The target was the Apple domain-containing protein from Penicillium brevicompactum, possibly a single domain of it.

Target sequence: MPSIYASVFLATALALSGAQASSECYQSVHNSTMGFFSGAAFSFSYEVQTAADCLNWCGSLEKCQAWLYVGTECDLYRTAPLSVAEIPGFTLGACV

Starting nanobody, numbered sequentially along the chain: QVQLQESGGGLVQTGGSLRLSCKASGRTFIIYPFAWSRQAPGKQREFVASIRSDSGGAYYSGSVKGRFTVSRDNAKETVYLQMNDLKPEDSAVYYCAAGRPGFRPSRLDKYEYWGRGTQVTVSS

Computed backbone of the complex, before any changes:
Amino acid sequence: MPSIYASVFLATALALSGAQASSECYQSVHNSTMGFFSGAAFSFSYEVQTAADCLNWCGSLEKCQAWLYVGTECDLYRTAPLSVAEIPGFTLGACV
Amino acid sequence: QVQLQESGGGLVQTGGSLRLSCKASGRTFIIYPFAWSRQAPGKQREFVASIRSDSGGAYYSGSVKGRFTVSRDNAKETVYLQMNDLKPEDSAVYYCAAGRPGFRPSRLDKYEYWGRGTQVTVSS
């Protein structure tokens, strides 16, 4: 039974691979990069220990399209960033 | 290097309003969160309000929530504190601060750059 679900999941993932604004954009990681968004983060925490934890938190939420990580702060966004800039210490998960 | 200059302080009666401004110069304004703190004679400096770099998150101490509003204007590189329904206990020197994001806004020890302050005096 697990192999059948894995096959269906892969087919679903391939069907989504052609869209830049897909729900998978949070997996595109950009080091030393800050994103600038049109609105506030819909959720955030100052106690997230790694960028990977921030990514996984975003991935657990249907509405999360992007995330921004700095220090121990993780910010989750419903949209892609409007612009980006190279800034040390920030990690961005988004299609850019 | 960020330089901060507060303005807009003064003398006002109980129930009055003031708007403080904090002009920032130096490094890129839009990456910094900003905070307002205050210190009255003989008291420790206390957190008042802060605004996130994404302009959507504002945080307030319990003593000012509902009366004060923090905002920022990225084009003017200025942070504001609108203070309404002022009380004598709001009398203090008010300081603007900027620091790296990534820490709780009320952690005043995490702010690297501080203005010289502006005096607010609320009379009975």

All structures and binding changes described here were predicted by computer, not measured in experiments.

## Variant 1: D54E

The replacement D54E, in the binder's CDR2, was predicted to impair binding. Aspartate had rested against the target's A40 and hydrogen-bonded to the A41 backbone and to Y77. Glutamate kept only the Y77 bond and brought its charge near the target's acidic E73 and D75. The longer side chain probably fitted less well and met repulsion. The starting design remained the current lead.

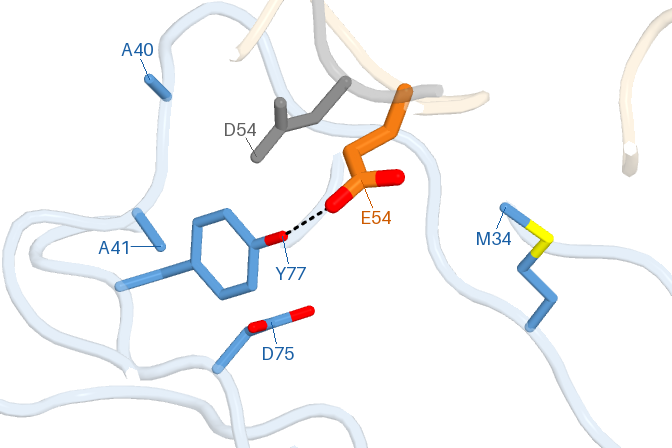
D54E near target A40, A41, D75 and Y77, with the old side chain in gray, the new one in orange and target residues in blue. Here and below, any dashes link polar atoms that lie close in one sampled model; the text counts only contacts that most of the models share.

## Variant 2: R104L

R104L, in CDR3, scored far below the current lead. Arginine had lain against the target's Y46 and formed a salt bridge with E47, whereas the leucine variant could not be placed reliably on the target. A shorter, uncharged side chain seemed ill suited to this aromatic and acidic patch.

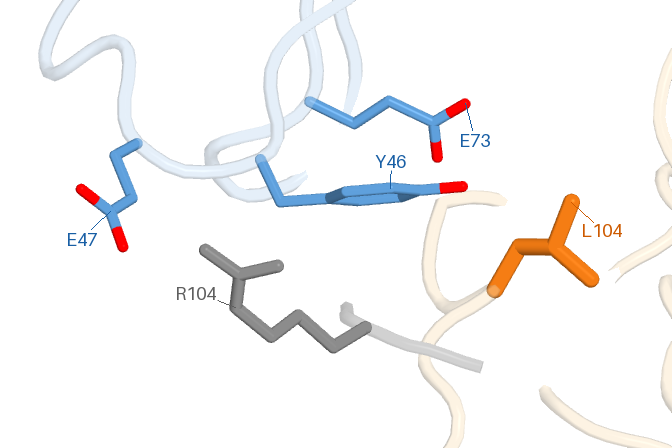
R104L laid onto the earlier design's pose, with target Y46, E47 and E73.

## Variant 3: G102L

With G102L, also in CDR3, the nanobody was a much poorer predicted binder. The glycine backbone had hydrogen-bonded to the backbone of the target's T72 and to E73. Leucine left the binding arrangement uncertain, perhaps because so close an approach between the chains allowed no room for a side chain.

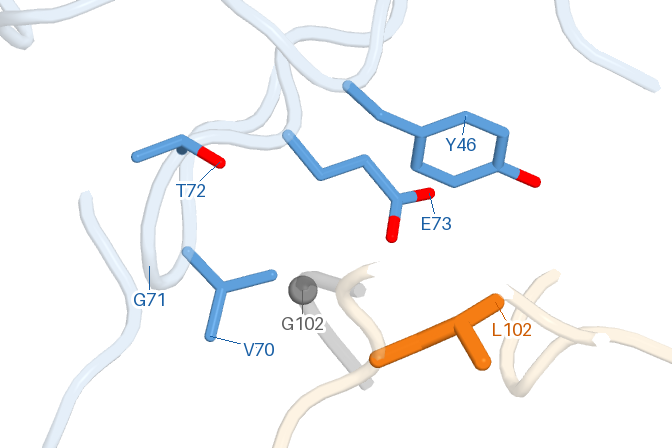
G102L beside target Y46, V70, G71, T72 and E73.

## Variant 4: G57P

G57P, in CDR2, brought a predicted gain and became the current lead. Glycine had made no consistent contact, while proline settled against the target's F44. The binder's Y59 lost its own contact with F44, and R104 no longer lay against target Y46. Proline's nonpolar ring or its stiffening of the loop may have outweighed those losses.

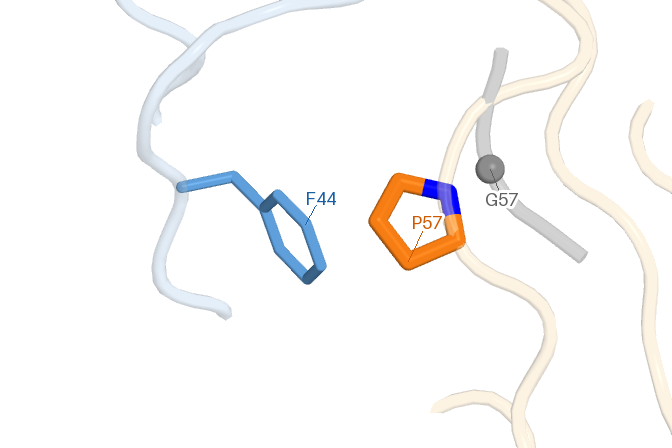
G57P beside target F44.

## Variant 5: S53F, S55G, S106T

Together, S53F and S55G in CDR2 and S106T in CDR3 were predicted to improve binding, and all were carried into the current lead. None of the serines had engaged the target consistently. F53 now nestled against the target's M34 and L68, G55 grazed A40, and T106 stayed out of contact. The binder's R104 also came to lie along target Y46 and E47.

Covering nonpolar target surface with a phenylalanine ring was a plausible source of the gain, but no variant separated its effect from those of the other replacements.

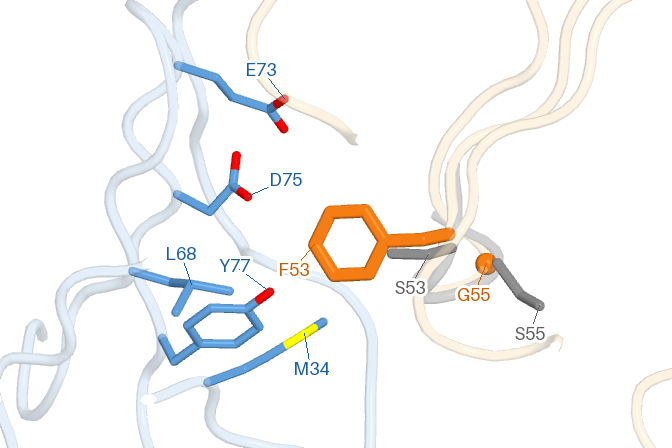
S53F and S55G with target M34, L68, E73, D75 and Y77.

## Variant 6: I30L, G56L, G102S

Combining I30L in CDR1, G56L in CDR2 and G102S in CDR3 caused a large predicted loss. In the current lead, I30 sat against the target's F36, G56 brushed A40, and the G102 backbone bonded to T72 and E73. No dependable model of the new complex emerged. G102L had made position 102 the obvious suspect, although either leucine could have contributed.

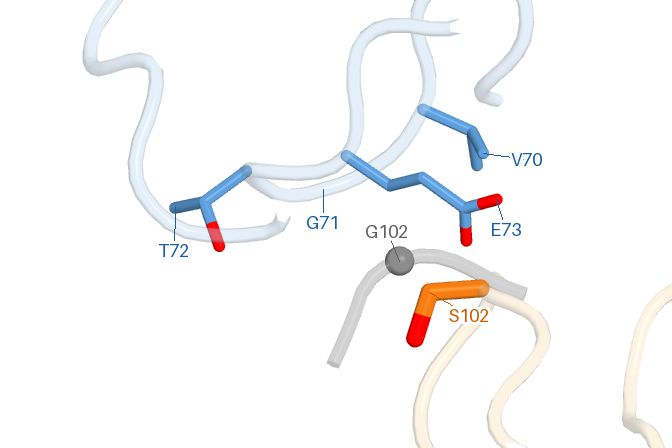
G102S beside target V70, G71, T72 and E73.

## Variant 7: G102A

G102A on its own scored far below the current lead. The backbone hydrogen bonds to the target's T72 and E73 disappeared, and alanine only skimmed Y46, G71 and T72. Since even a methyl group had this effect, the position probably needed glycine's small size or its freedom to adopt unusual backbone angles.

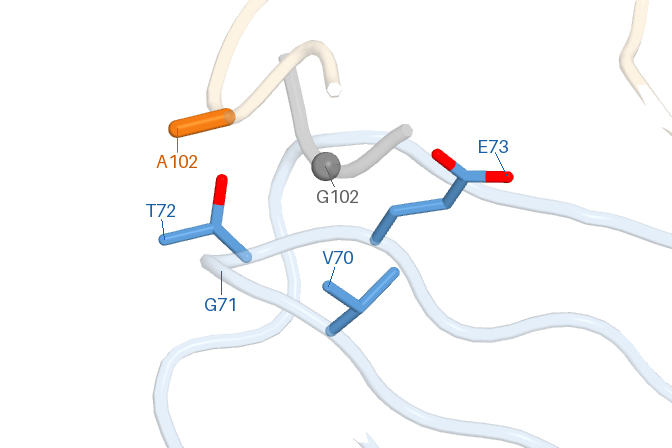
G102A beside target V70, G71, T72 and E73.

## Variant 8: P105L

P105L, in CDR3, left predicted binding about the same, and proline was kept. Proline had rested on the target's Y46, which leucine touched only lightly. Elsewhere, the binder's F53 gained contact with target D75, and R100 lost a hydrogen bond to the backbone of target P88. Close packing at 105 did not appear essential.

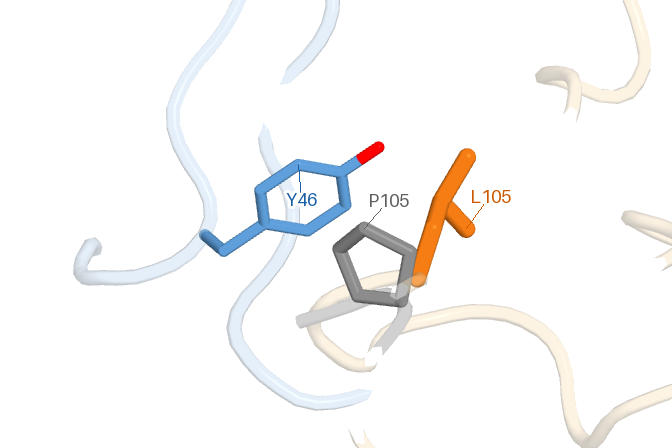
P105L beside target Y46.

## Variant 9: G102D

G102D was predicted to impair binding severely. Aspartate retained a hydrogen bond from its backbone to the target's T72, but lost the backbone-to-backbone pairing and the bond to E73. The disturbance spread through CDR3: P101 left target F90, R104 left Y46, and R100 traded its bond to P88 for contact with V70. Charge may have mattered, but the uncharged replacements at 102 suggested that having any side chain was the main difficulty.

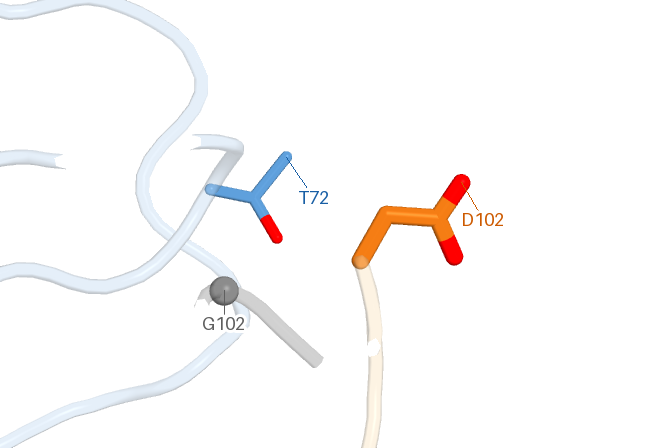
G102D with target T72, the old binder laid onto the new pose.

## Variant 10: I31V, G55L, F103K

The variant carrying I31V in CDR1, G55L in CDR2 and F103K in CDR3 was a far poorer predicted binder. Position 31 moved from the target's M34 and F36 to I87 and F90. L55 pressed against G39 and A40, where glycine had only grazed A40. K103 made glancing contact with Y46 and T72, as phenylalanine had with Y46, G71 and E73.

The binder's D54 lost its hold on target A40 and A41 and sat near the like-charged D75, while R100 lost its bond to P88. The change around D54 recalled D54E and may have been costly, but the loss could not be assigned to one replacement.

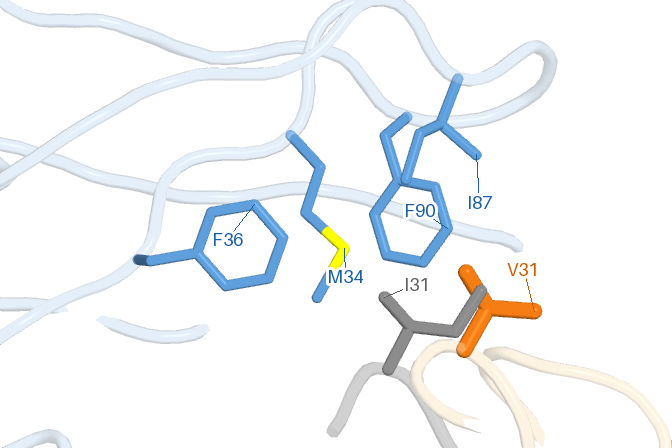
I31V with target M34, F36, I87 and F90.

## Variant 11: F53W, D54R, R100E

F53W and D54R in CDR2, with R100E in CDR3, scored below the current lead. Tryptophan kept the contacts with the target's M34 and L68, reached F90 and hydrogen-bonded to E73. R54 lay against Y77 and bonded to it, but gave up A40 and the A41 backbone. E100 lacked arginine's bond to P88.

Elsewhere, the binder's G102 gained a backbone pairing with target E73 and F103 settled against G71, while I31 left F36 and R104 stopped lying along E47. The added contacts did not yield a net gain. As with D54E, a longer residue at 54 missed A40 and A41, a possible cause that this combination could not isolate.

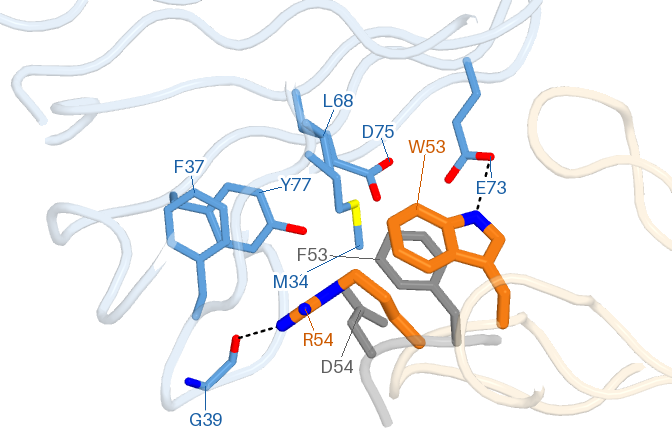
F53W and D54R among target M34, L68, E73, D75 and Y77.

## Variant 12: R52L

A large predicted loss followed R52L in CDR2. Arginine had leaned on the target's F44, hydrogen-bonded to Y46 and formed salt bridges with E73 and D75. With leucine, the nanobody had no well-defined position on the target. A nonpolar side chain could supply none of those polar interactions and presumably left the acidic pair without a partner.

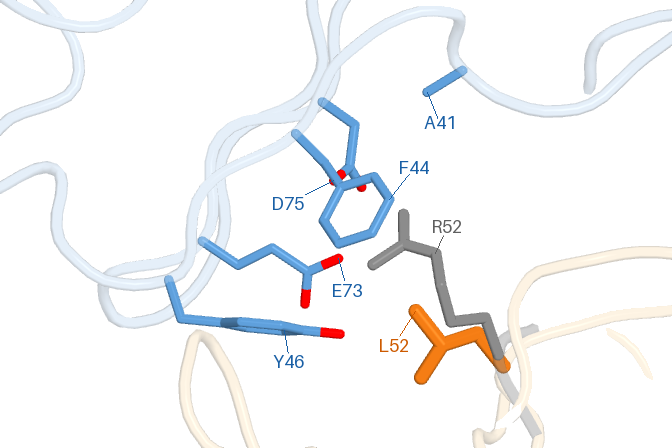
R52L laid onto the earlier design's pose, with target F44, Y46, E73 and D75.

## Variant 13: G55Y

G55Y scored level with the current lead and was not adopted. Tyrosine, like glycine, only brushed the target's A40. The position evidently had room for a large residue, so bulk at 55 alone was unlikely to explain the loss in variant 10.

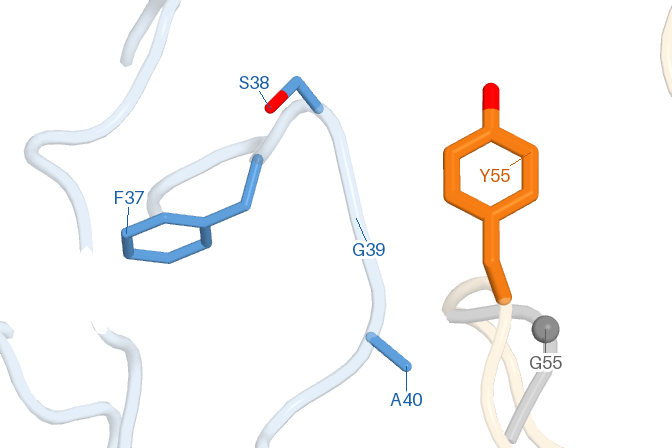
G55Y beside target F37, S38, G39 and A40.

## Variant 14: R52Q

R52Q made the nanobody a much poorer predicted binder. Arginine's network with the target's F44, Y46, E73 and D75 again gave way to an uncertain arrangement. Glutamine can form hydrogen bonds but is shorter and neutral, so the site appeared to need arginine's reach and positive charge, beyond polarity alone.

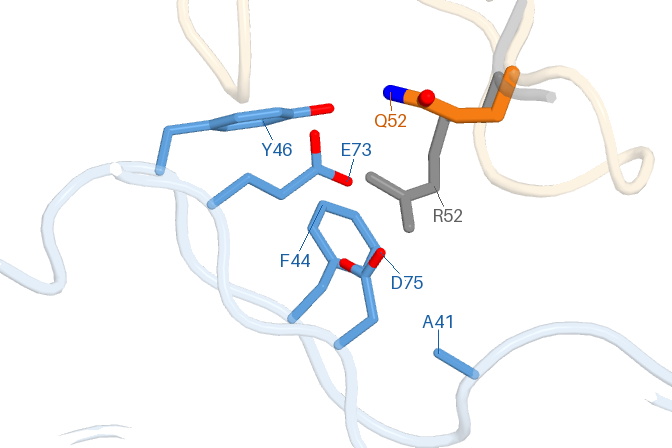
R52Q laid onto the earlier design's pose, with target F44, Y46, E73 and D75.

## Variant 15: R100D

R100D made little difference to predicted binding, and arginine stayed. Aspartate lost the bond to the target's P88 backbone and found no lasting partner. The binder's I31 shifted from target F36 to F90, F53 gained contact with D75, and D54 lost its bond to Y77. Tolerance of this charge reversal suggested that R100E had not been the main problem in variant 11.

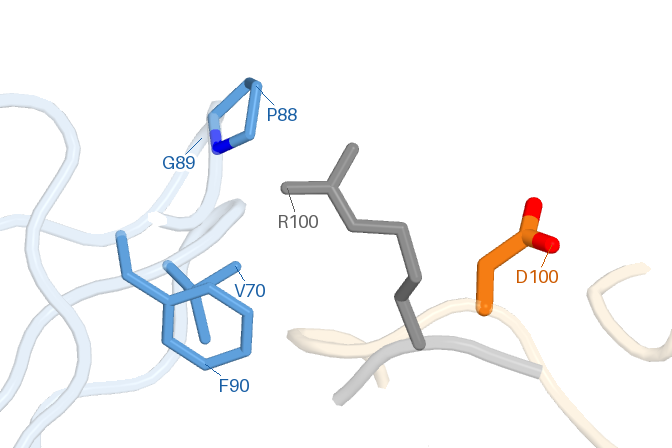
R100D near target V70, P88, G89 and F90.

## Variant 16: P57G

P57G, which restored the original glycine, scored above the current lead and replaced it. Position 57 gave up its contact with the target's F44. The binder's F53 gained contact with target D75, while D54 lost its bond to Y77 and R100 its bond to P88. These contacts did not explain the gain. Proline had been favored before S53F, S55G and S106T arrived, so its value may have depended on the surrounding loop.

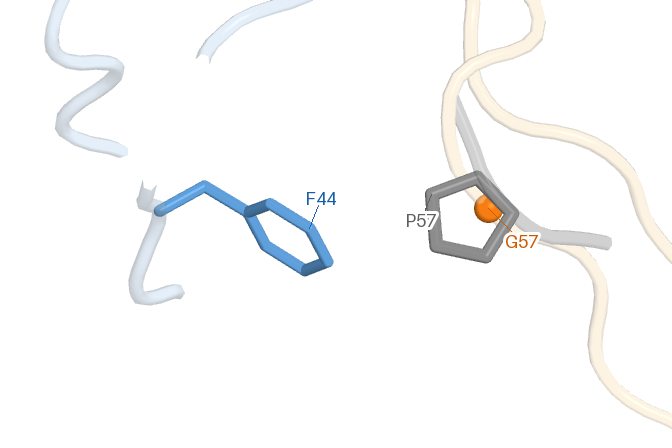
P57G beside target F44.

## Variant 17: R104K

With R104K, predicted binding was essentially unchanged, and arginine was retained. Lysine still lay against the target's Y46 but lacked the salt bridge to E47. Set beside R104L, this suggested that a long, positively charged side chain mattered more than that particular bridge.

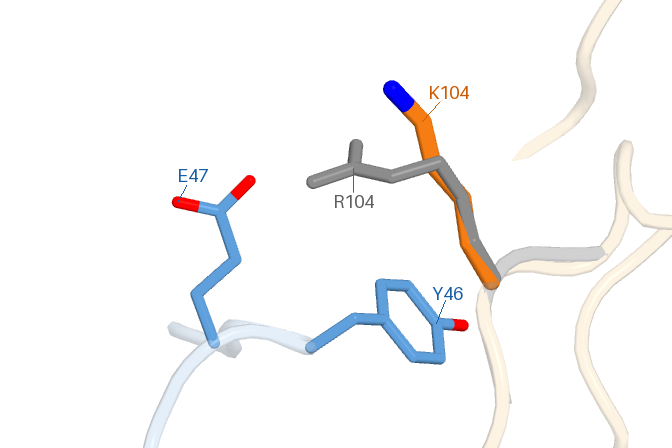
R104K beside target Y46 and E47.

## The final design

The best design overall was variant 16, which differed from the start by S53F, S55G and S106T. It was a far better predicted binder than the starting nanobody, and its interface was modelled with confidence.

Final sequence: QVQLQESGGGLVQTGGSLRLSCKASGRTFIIYPFAWSRQAPGKQREFVASIRFDGGGAYYSGSVKGRFTVSRDNAKETVYLQMNDLKPEDSAVYYCAAGRPGFRPTRLDKYEYWGRGTQVTVSS

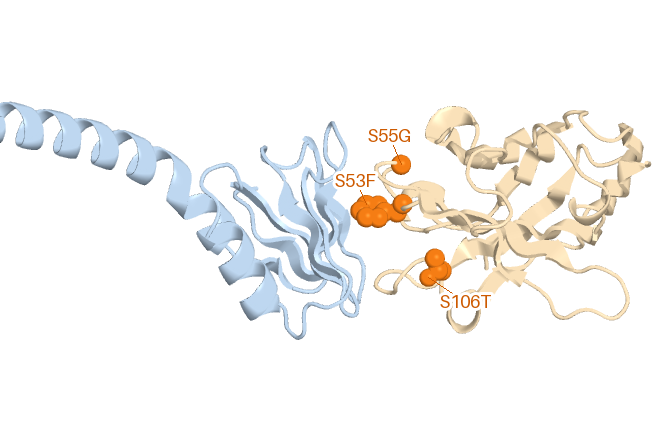
The whole final complex, with the target in pale blue, the binder in pale orange and side chains that differ from the start as orange spheres.

## What the target wanted

The predictions most clearly favored arginine at binder position 52, against the target's F44, Y46, E73 and D75, and glycine at 102, where the backbone bonded to T72 and E73. Position 104 suited a long, positive residue, arginine or lysine, along target Y46. Position 54 favored a short aspartate that could reach target A40 and the A41 backbone, while its bond to Y77 appeared dispensable.

Nonpolar binder residues completed the modelled interface: I30 on target F36, I31 on F90, F53 on M34 and D75, P101 on V70 and F90, and P105 on Y46. Of these, only P105 was tested alone, and it tolerated leucine. Tyrosine at 55 and aspartate at 100 were also accepted, and the preference at 57 depended on the other replacements present.

Above all, the predictions argued against any side chain at 102, neutral residues at 52 or 104, and a longer acidic residue at 54 that brought its charge toward the target's E73 and D75.